Student: The target is the carbohydrate diacid transcriptional activator CdaR from Haploplasma axanthum.

Target sequence: MQFIYFEMKTKINEYSNIIIEIFSQAIDIDNYLINDYNMIIFFNYSTGGIKELVESLASDIYSKFLVYESINYKNKEELEQALKIFLKVKDKLAYNKVYLDNKIFLSEISEVTEDVKKLVLSEYYKDKEMYKTIKIFLENNQNASNASKELFLHRNTLNQRLDKFQVITGFNVKNFIDGYLIYQIVK

Starting minibinder: MTREEAIENALDLLFLFVEMEDPNFPNTPKGDIKFDITENDDGTVTATLKVGDKTYEARQRFRD

This is the structural model for those sequences.
């Protein structure tokens, strides 16, 4: 289950119906929250194309806005915890930006606090074995053979850990930029 | 989810949102709080909370 967060400088109730109409084209909206200046949409399924929907919204609305799309959470409790963290850290984001994945979010947030790390790393936040695995992999120049030797792991075990990390967080540390971003928070 | 479950979920999310947006909400006098629940024709429930000049709304789909 996921959420999308919207924030506007003007009262959002003027645009809430437009936002719902546009996003209903690709997501099955379960529920949403509105206050004067922000809106949160909750959903379990998307056909994709959220970026194109946000671009369509931008052309229909002549006001500046902030958008954040969460990663997928396995239950309501984890989603609510992530939402609480996001609401605490959102003021560190530049306004009039679109954060449709945590790679953009992590690269552009003004300060990387422990709350930001918890939001990005999800279940791996303060996971000592995962931090060590990723750190050693990256410090071995993304060489799985050398990193697995240093970790005393079979290469397949190392690769399975990195694949699980990508499934949960969206970061592929075998990619240089993803690895660079994650290294800054696990080192 | 049922109509009753949708009301409960809408309330849970509404108060979560209010507590995050207004840390002083637990100290708000009850006379300054206006609350409403409405069932809409489209199979949704709307919960609305007014705290002074601020308005919070949650809407939840249900199926019987």

Tutor: Every structure and outcome here is a computed prediction, with no laboratory measurement behind it.

Student: The first round is M20E, in the binder's first helix, where methionine rests against target K84, L87 and K88. Does the predicted grip weaken or strengthen?

Tutor: Neither, it is essentially unchanged. Glutamate keeps K84 and L87 but loses K88, and binder Q60 loses its hydrogen bond to the target's D30 backbone. We keep the starting sequence as the working design.

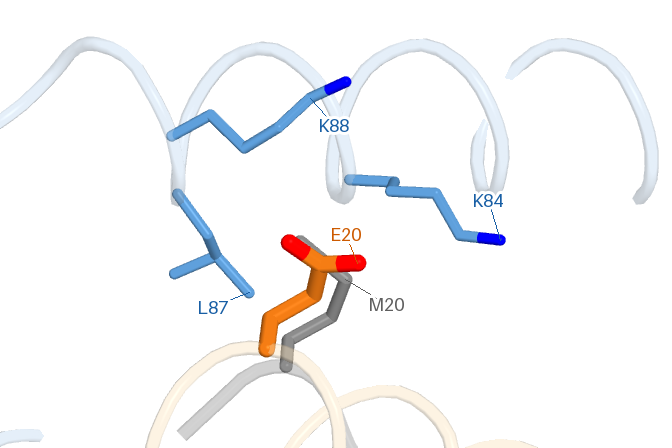
M20E beside target K84, L87 and K88, with the old side chain gray, the new one orange and target residues blue. Here and below, any dashes link polar atoms that lie close in one sampled model; the description keeps to bonds found in a majority of the models.

Student: Binder Q60, on the third strand, hydrogen-bonds to target N31 and the D30 backbone. Does Q60E strengthen predicted binding?

Tutor: No, it gets weaker, and the binder's placement becomes uncertain. Glutamate cannot donate a side-chain hydrogen bond and may be repelled by D30.

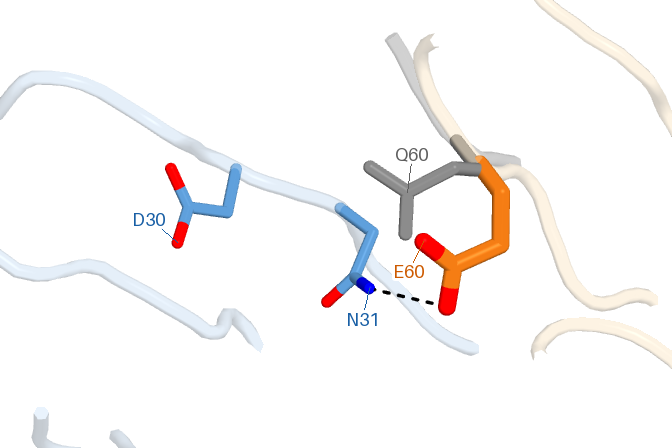
Q60E with target D30 and N31.

Student: T55, on that strand, only grazes target I34, N35 and D36. My claim is that T55D makes a better binder. Do you agree?

Tutor: I disagree; it is predicted to be about equal. Aspartate sits near the similarly charged D36, apparently at little cost.

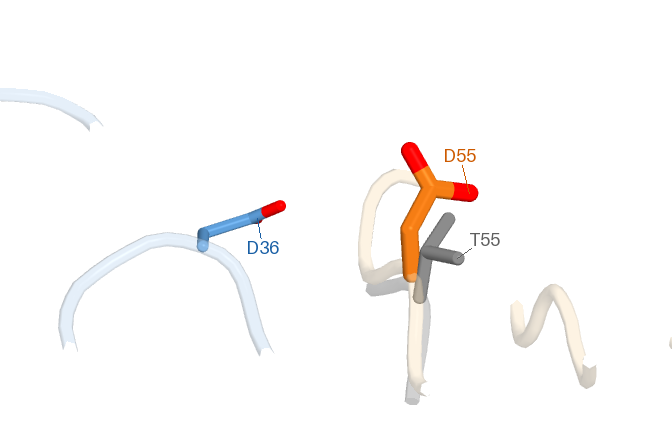
T55D with target D36.

Student: L14, in the binder's helix, just brushes target L33. Which way does L14M move the grip?

Tutor: Neither way, as modelled. Methionine is also hydrophobic and makes equally faint contact. Binder T55 gains a backbone hydrogen bond to target D36, without evident benefit.

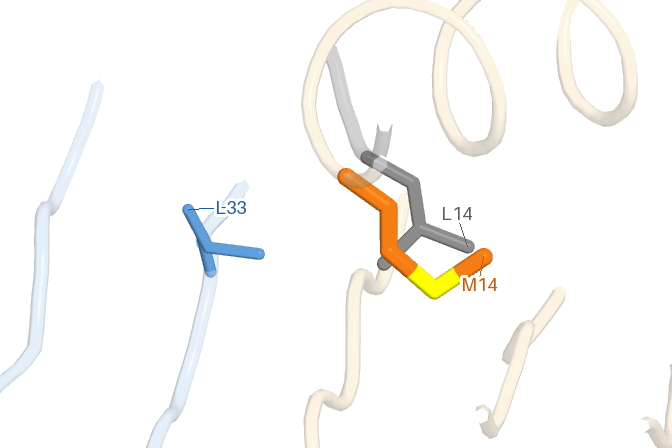
L14M with target L33.

Student: Back to binder Q60 and its bonds to target D30 and N31. Does Q60N strengthen binding?

Tutor: No, predicted binding weakens, again with no reliable placement. Asparagine keeps the amide but is shorter, so both reach and chemistry probably matter here.

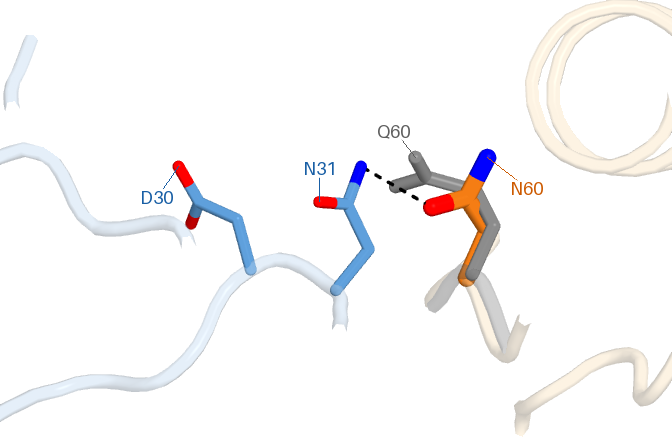
Q60N with target D30 and N31.

Student: Binder loop residue D53 hardly meets target D36. Suppose I claim D53S binds better?

Tutor: I disagree; the prediction is about level. Serine is just as peripheral. Binder Q60 again loses its bond to target D30, so that bond alone seems dispensable.

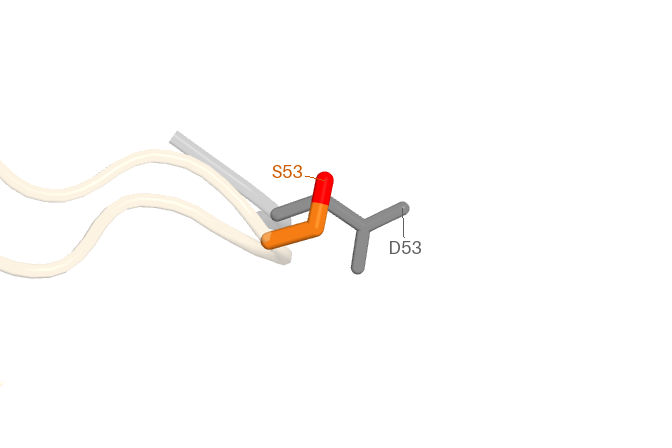
D53S, with no target residue near enough to draw.

Student: Now F17Y with D53Y. F17, in the binder's helix, nestles against target L33, N35, N38 and I40, while D53 skims D36. Is the grip weaker or stronger?

Tutor: The computed grip is essentially unchanged, so neither mutation stays. Y17 hydrogen-bonds to target N38 and reaches L87, while Y53 has no lasting target contact. Their separate effects are unclear.

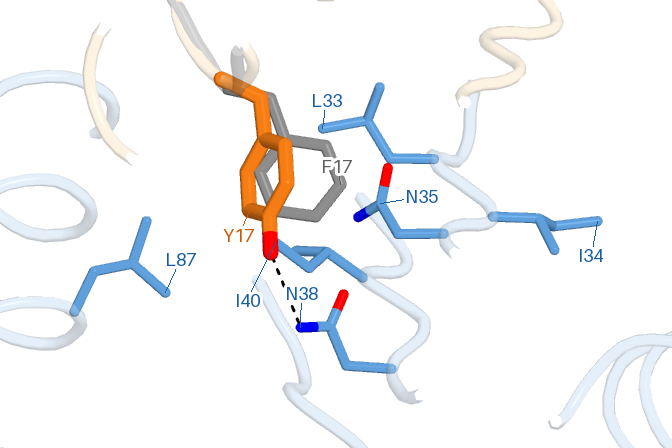
F17Y with target L33, I34, N35, N38, I40 and L87.

Student: Does M20L strengthen binding, replacing the methionine against target K84, L87 and K88?

Tutor: No, predicted binding stays about the same. Like glutamate, leucine keeps K84 and L87, suggesting a tolerant position.

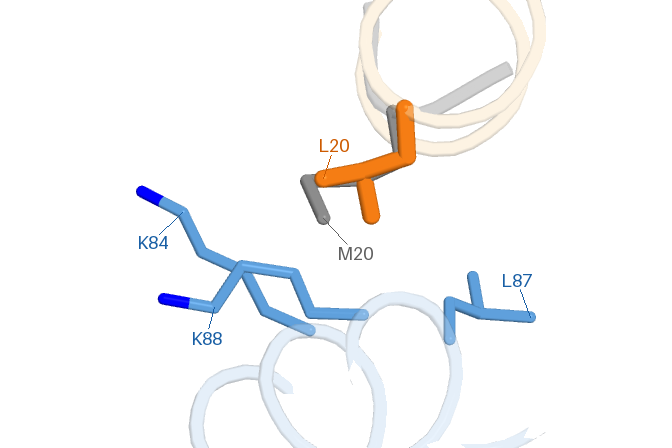
M20L with target K84, L87 and K88.

Student: L13, in the binder's helix, touches target L33, F42 and E80. Strand residue R59 lies against target Y32, with backbone and side-chain hydrogen bonds. I claim L13F with R59Y binds better.

Tutor: I agree, it is predicted to, and both enter the working design. F13 contacts target L33, F42 and K76. Y59 keeps the backbone bond and packing with Y32 but loses the side-chain bond. Aromatic rings may fit these surfaces better, though neither mutation can be credited alone.

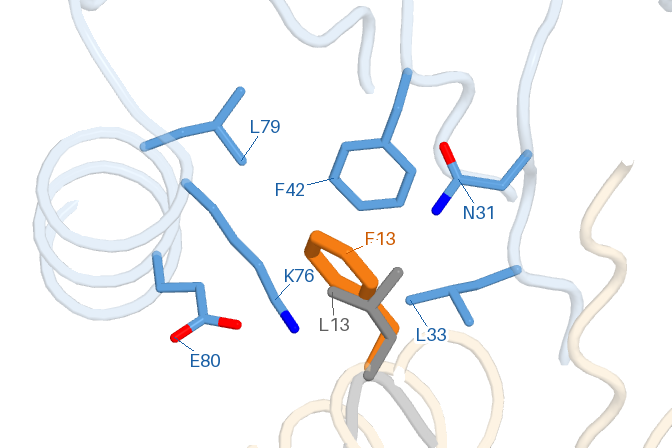
L13F with target N31, L33, F42, K76, L79 and E80.

Student: On this background, how does F17Y alone affect the grip, with F17 against target L33, N35, N38 and I40?

Tutor: The predicted grip strengthens greatly, and Y17 stays. It retains that packing, adds target I34, and hydrogen-bonds to the side chains and backbones of N35 and N38. Binder E21 also gains a salt bridge to target K90, and binder E57 packs against I34. The hydroxyl's network probably explains the gain. It was sparser in round seven, perhaps because of D53Y or the different residues at 13 and 59.

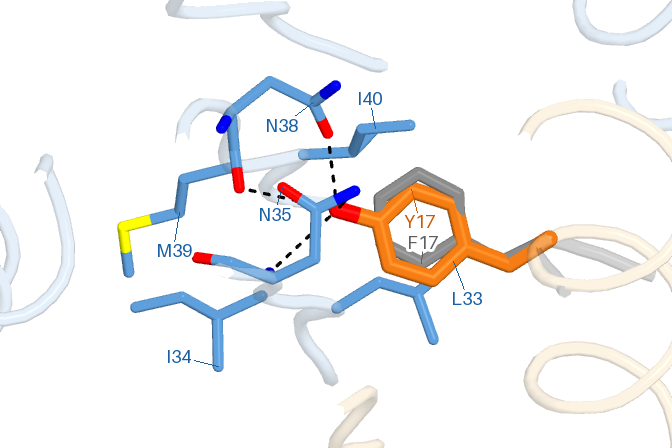
F17Y with target L33, I34, N35, N38, M39 and I40.

Student: Binder L14 still only brushes target L33. Does L14N strengthen binding?

Tutor: No, predicted binding gets much weaker. Asparagine's contact is similarly faint, so that explains little. Elsewhere, binder F13 loses target L79 and E80, and binder L16 loses L83, while other contacts form. Since methionine was tolerated earlier, a hydrophobic residue here may support the binder's own fold.

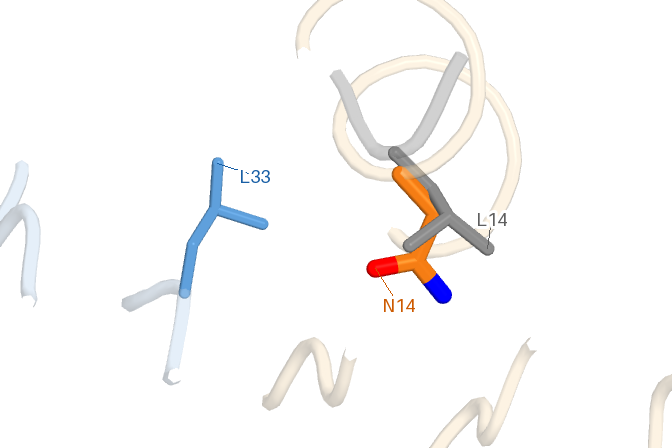
L14N with target L33.

Student: E21, in the binder's helix, hydrogen-bonds to target N35 and N38 and forms a salt bridge with K90. Would you agree that E21M binds better?

Tutor: No, it is predicted to bind worse. Methionine leans on target L87, and binder Q60 gains a bond to N31, but these apparently cannot replace glutamate's polar interactions.

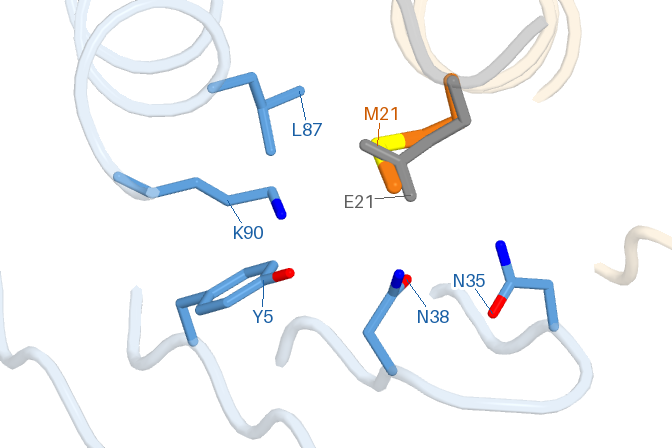
E21M with target Y5, N35, N38, L87 and K90.

Student: Binder strand residue E57 packs against target I34 and pairs with its backbone. Does E57T weaken or strengthen the grip?

Tutor: It strengthens the modelled grip and joins the working design. Threonine keeps both interactions, while binder E21 loses its bond to target N35. The contacts don't explain the gain, though threonine's preference for strands may help.

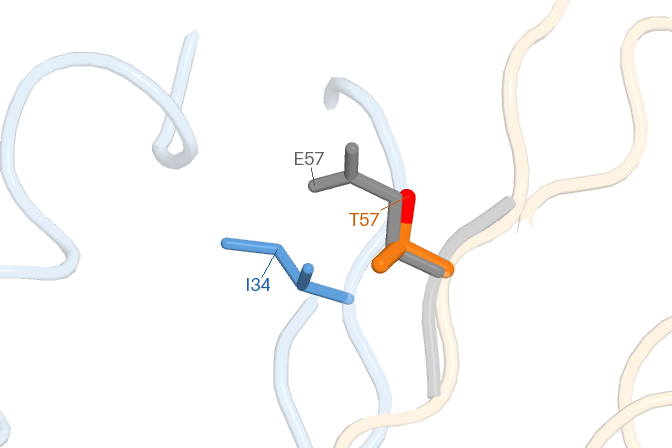
E57T with target I34.

Student: Binder M20 still rests on target K84, L87 and K88. Does M20E strengthen binding now?

Tutor: No, the prediction stays about the same. Glutamate again touches K84 and L87, forming no salt bridge despite the nearby lysines.

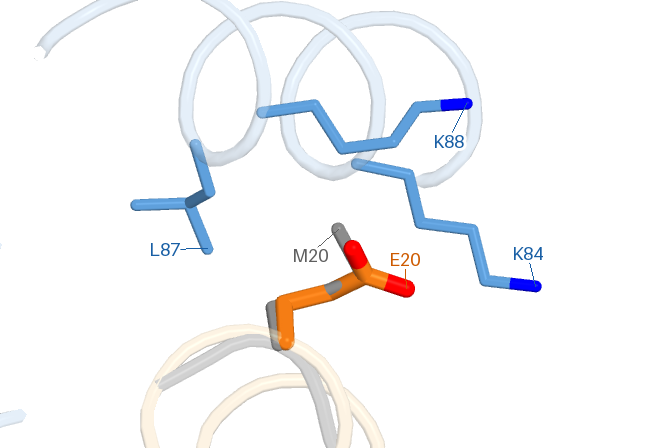
M20E with target K84, L87 and K88.

Student: Binder E21 bonds to target N38 and K90, and binder Y59 pairs with and packs against target Y32. I claim E21Y with Y59F binds better.

Tutor: I disagree; it is predicted to bind far worse. Y21 hydrogen-bonds to target Y5 and N38 and contacts L87 and K90, but the salt bridge is gone. F59 keeps Y32 and adds target D30 and N31. Binder Y17 loses a bond to N35, and helix contacts with target L79 and L83 disappear. Losing glutamate's charge plausibly hurts, as with E21M, but Y59F may share the blame.

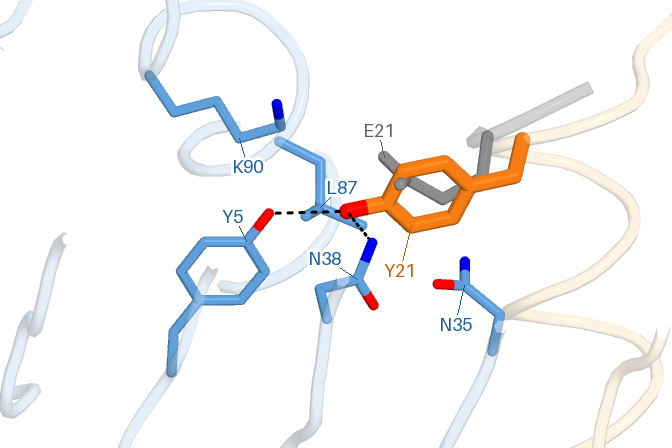
E21Y with target Y5, N35, N38, L87 and K90.

Student: Binder Y17 packs among target L33, I34, N35, N38 and I40, hydrogen-bonding to both asparagines. What does Y17F do to the grip?

Tutor: The predicted grip weakens greatly. The ring keeps its packing, but the hydrogen bonds vanish, as does binder E21's salt bridge to target K90. This points to the hydroxyl as an anchor on this background.

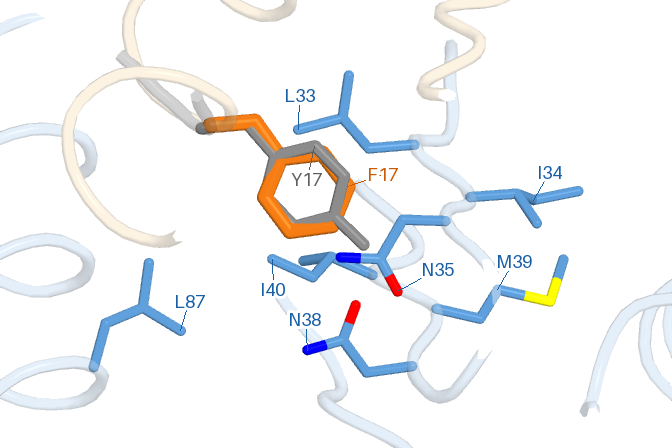
Y17F with target L33, I34, N35, N38, M39, I40 and L87.

Student: Which design is best overall?

Tutor: The one carrying L13F, F17Y, E57T and R59Y. It has a confidently modelled interface and is predicted to bind far better than the start.

Final sequence: MTREEAIENALDFLFLYVEMEDPNFPNTPKGDIKFDITENDDGTVTATLKVGDKTYTAYQRFRD

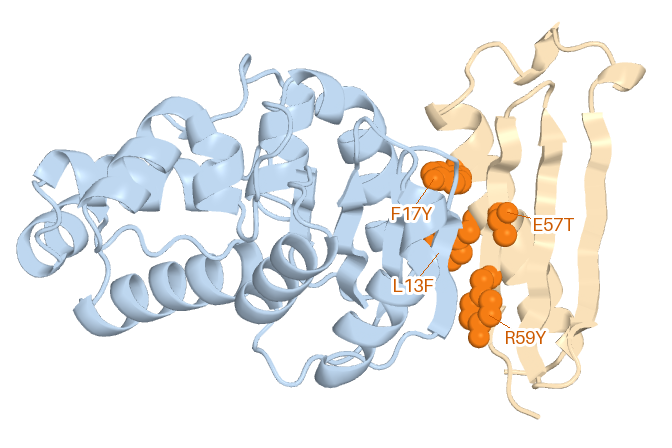
The final complex, with the target pale blue, the binder pale orange and side chains that differ from the start as orange spheres.

Student: What does this target want from a binder?

Tutor: The predictions favor a helix and a strand working together. On the binder's helix, they favor tyrosine at 17, bonding to target N35 and N38, and glutamate at 21, facing target K90. Phenylalanine at 13 and leucine at 16 cover the patch around target L33, F42, L79 and L83, while binder N9 and D12 engage target K76.

The binder's strand pairs with the target's backbone at D30, Y32 and I34. It does best with threonine at 57, glutamine at 60 and tyrosine at 59, the last supported only jointly with F13. Binder R61 forms salt bridges with target D28 and D30.

Binder positions 20, 53 and 55 tolerate the mutations tried. The predictions argue against removing the hydroxyl at 17 or the charge at 21, shortening or charging Q60, and placing a polar residue like asparagine at 14, even though that position hardly meets the target.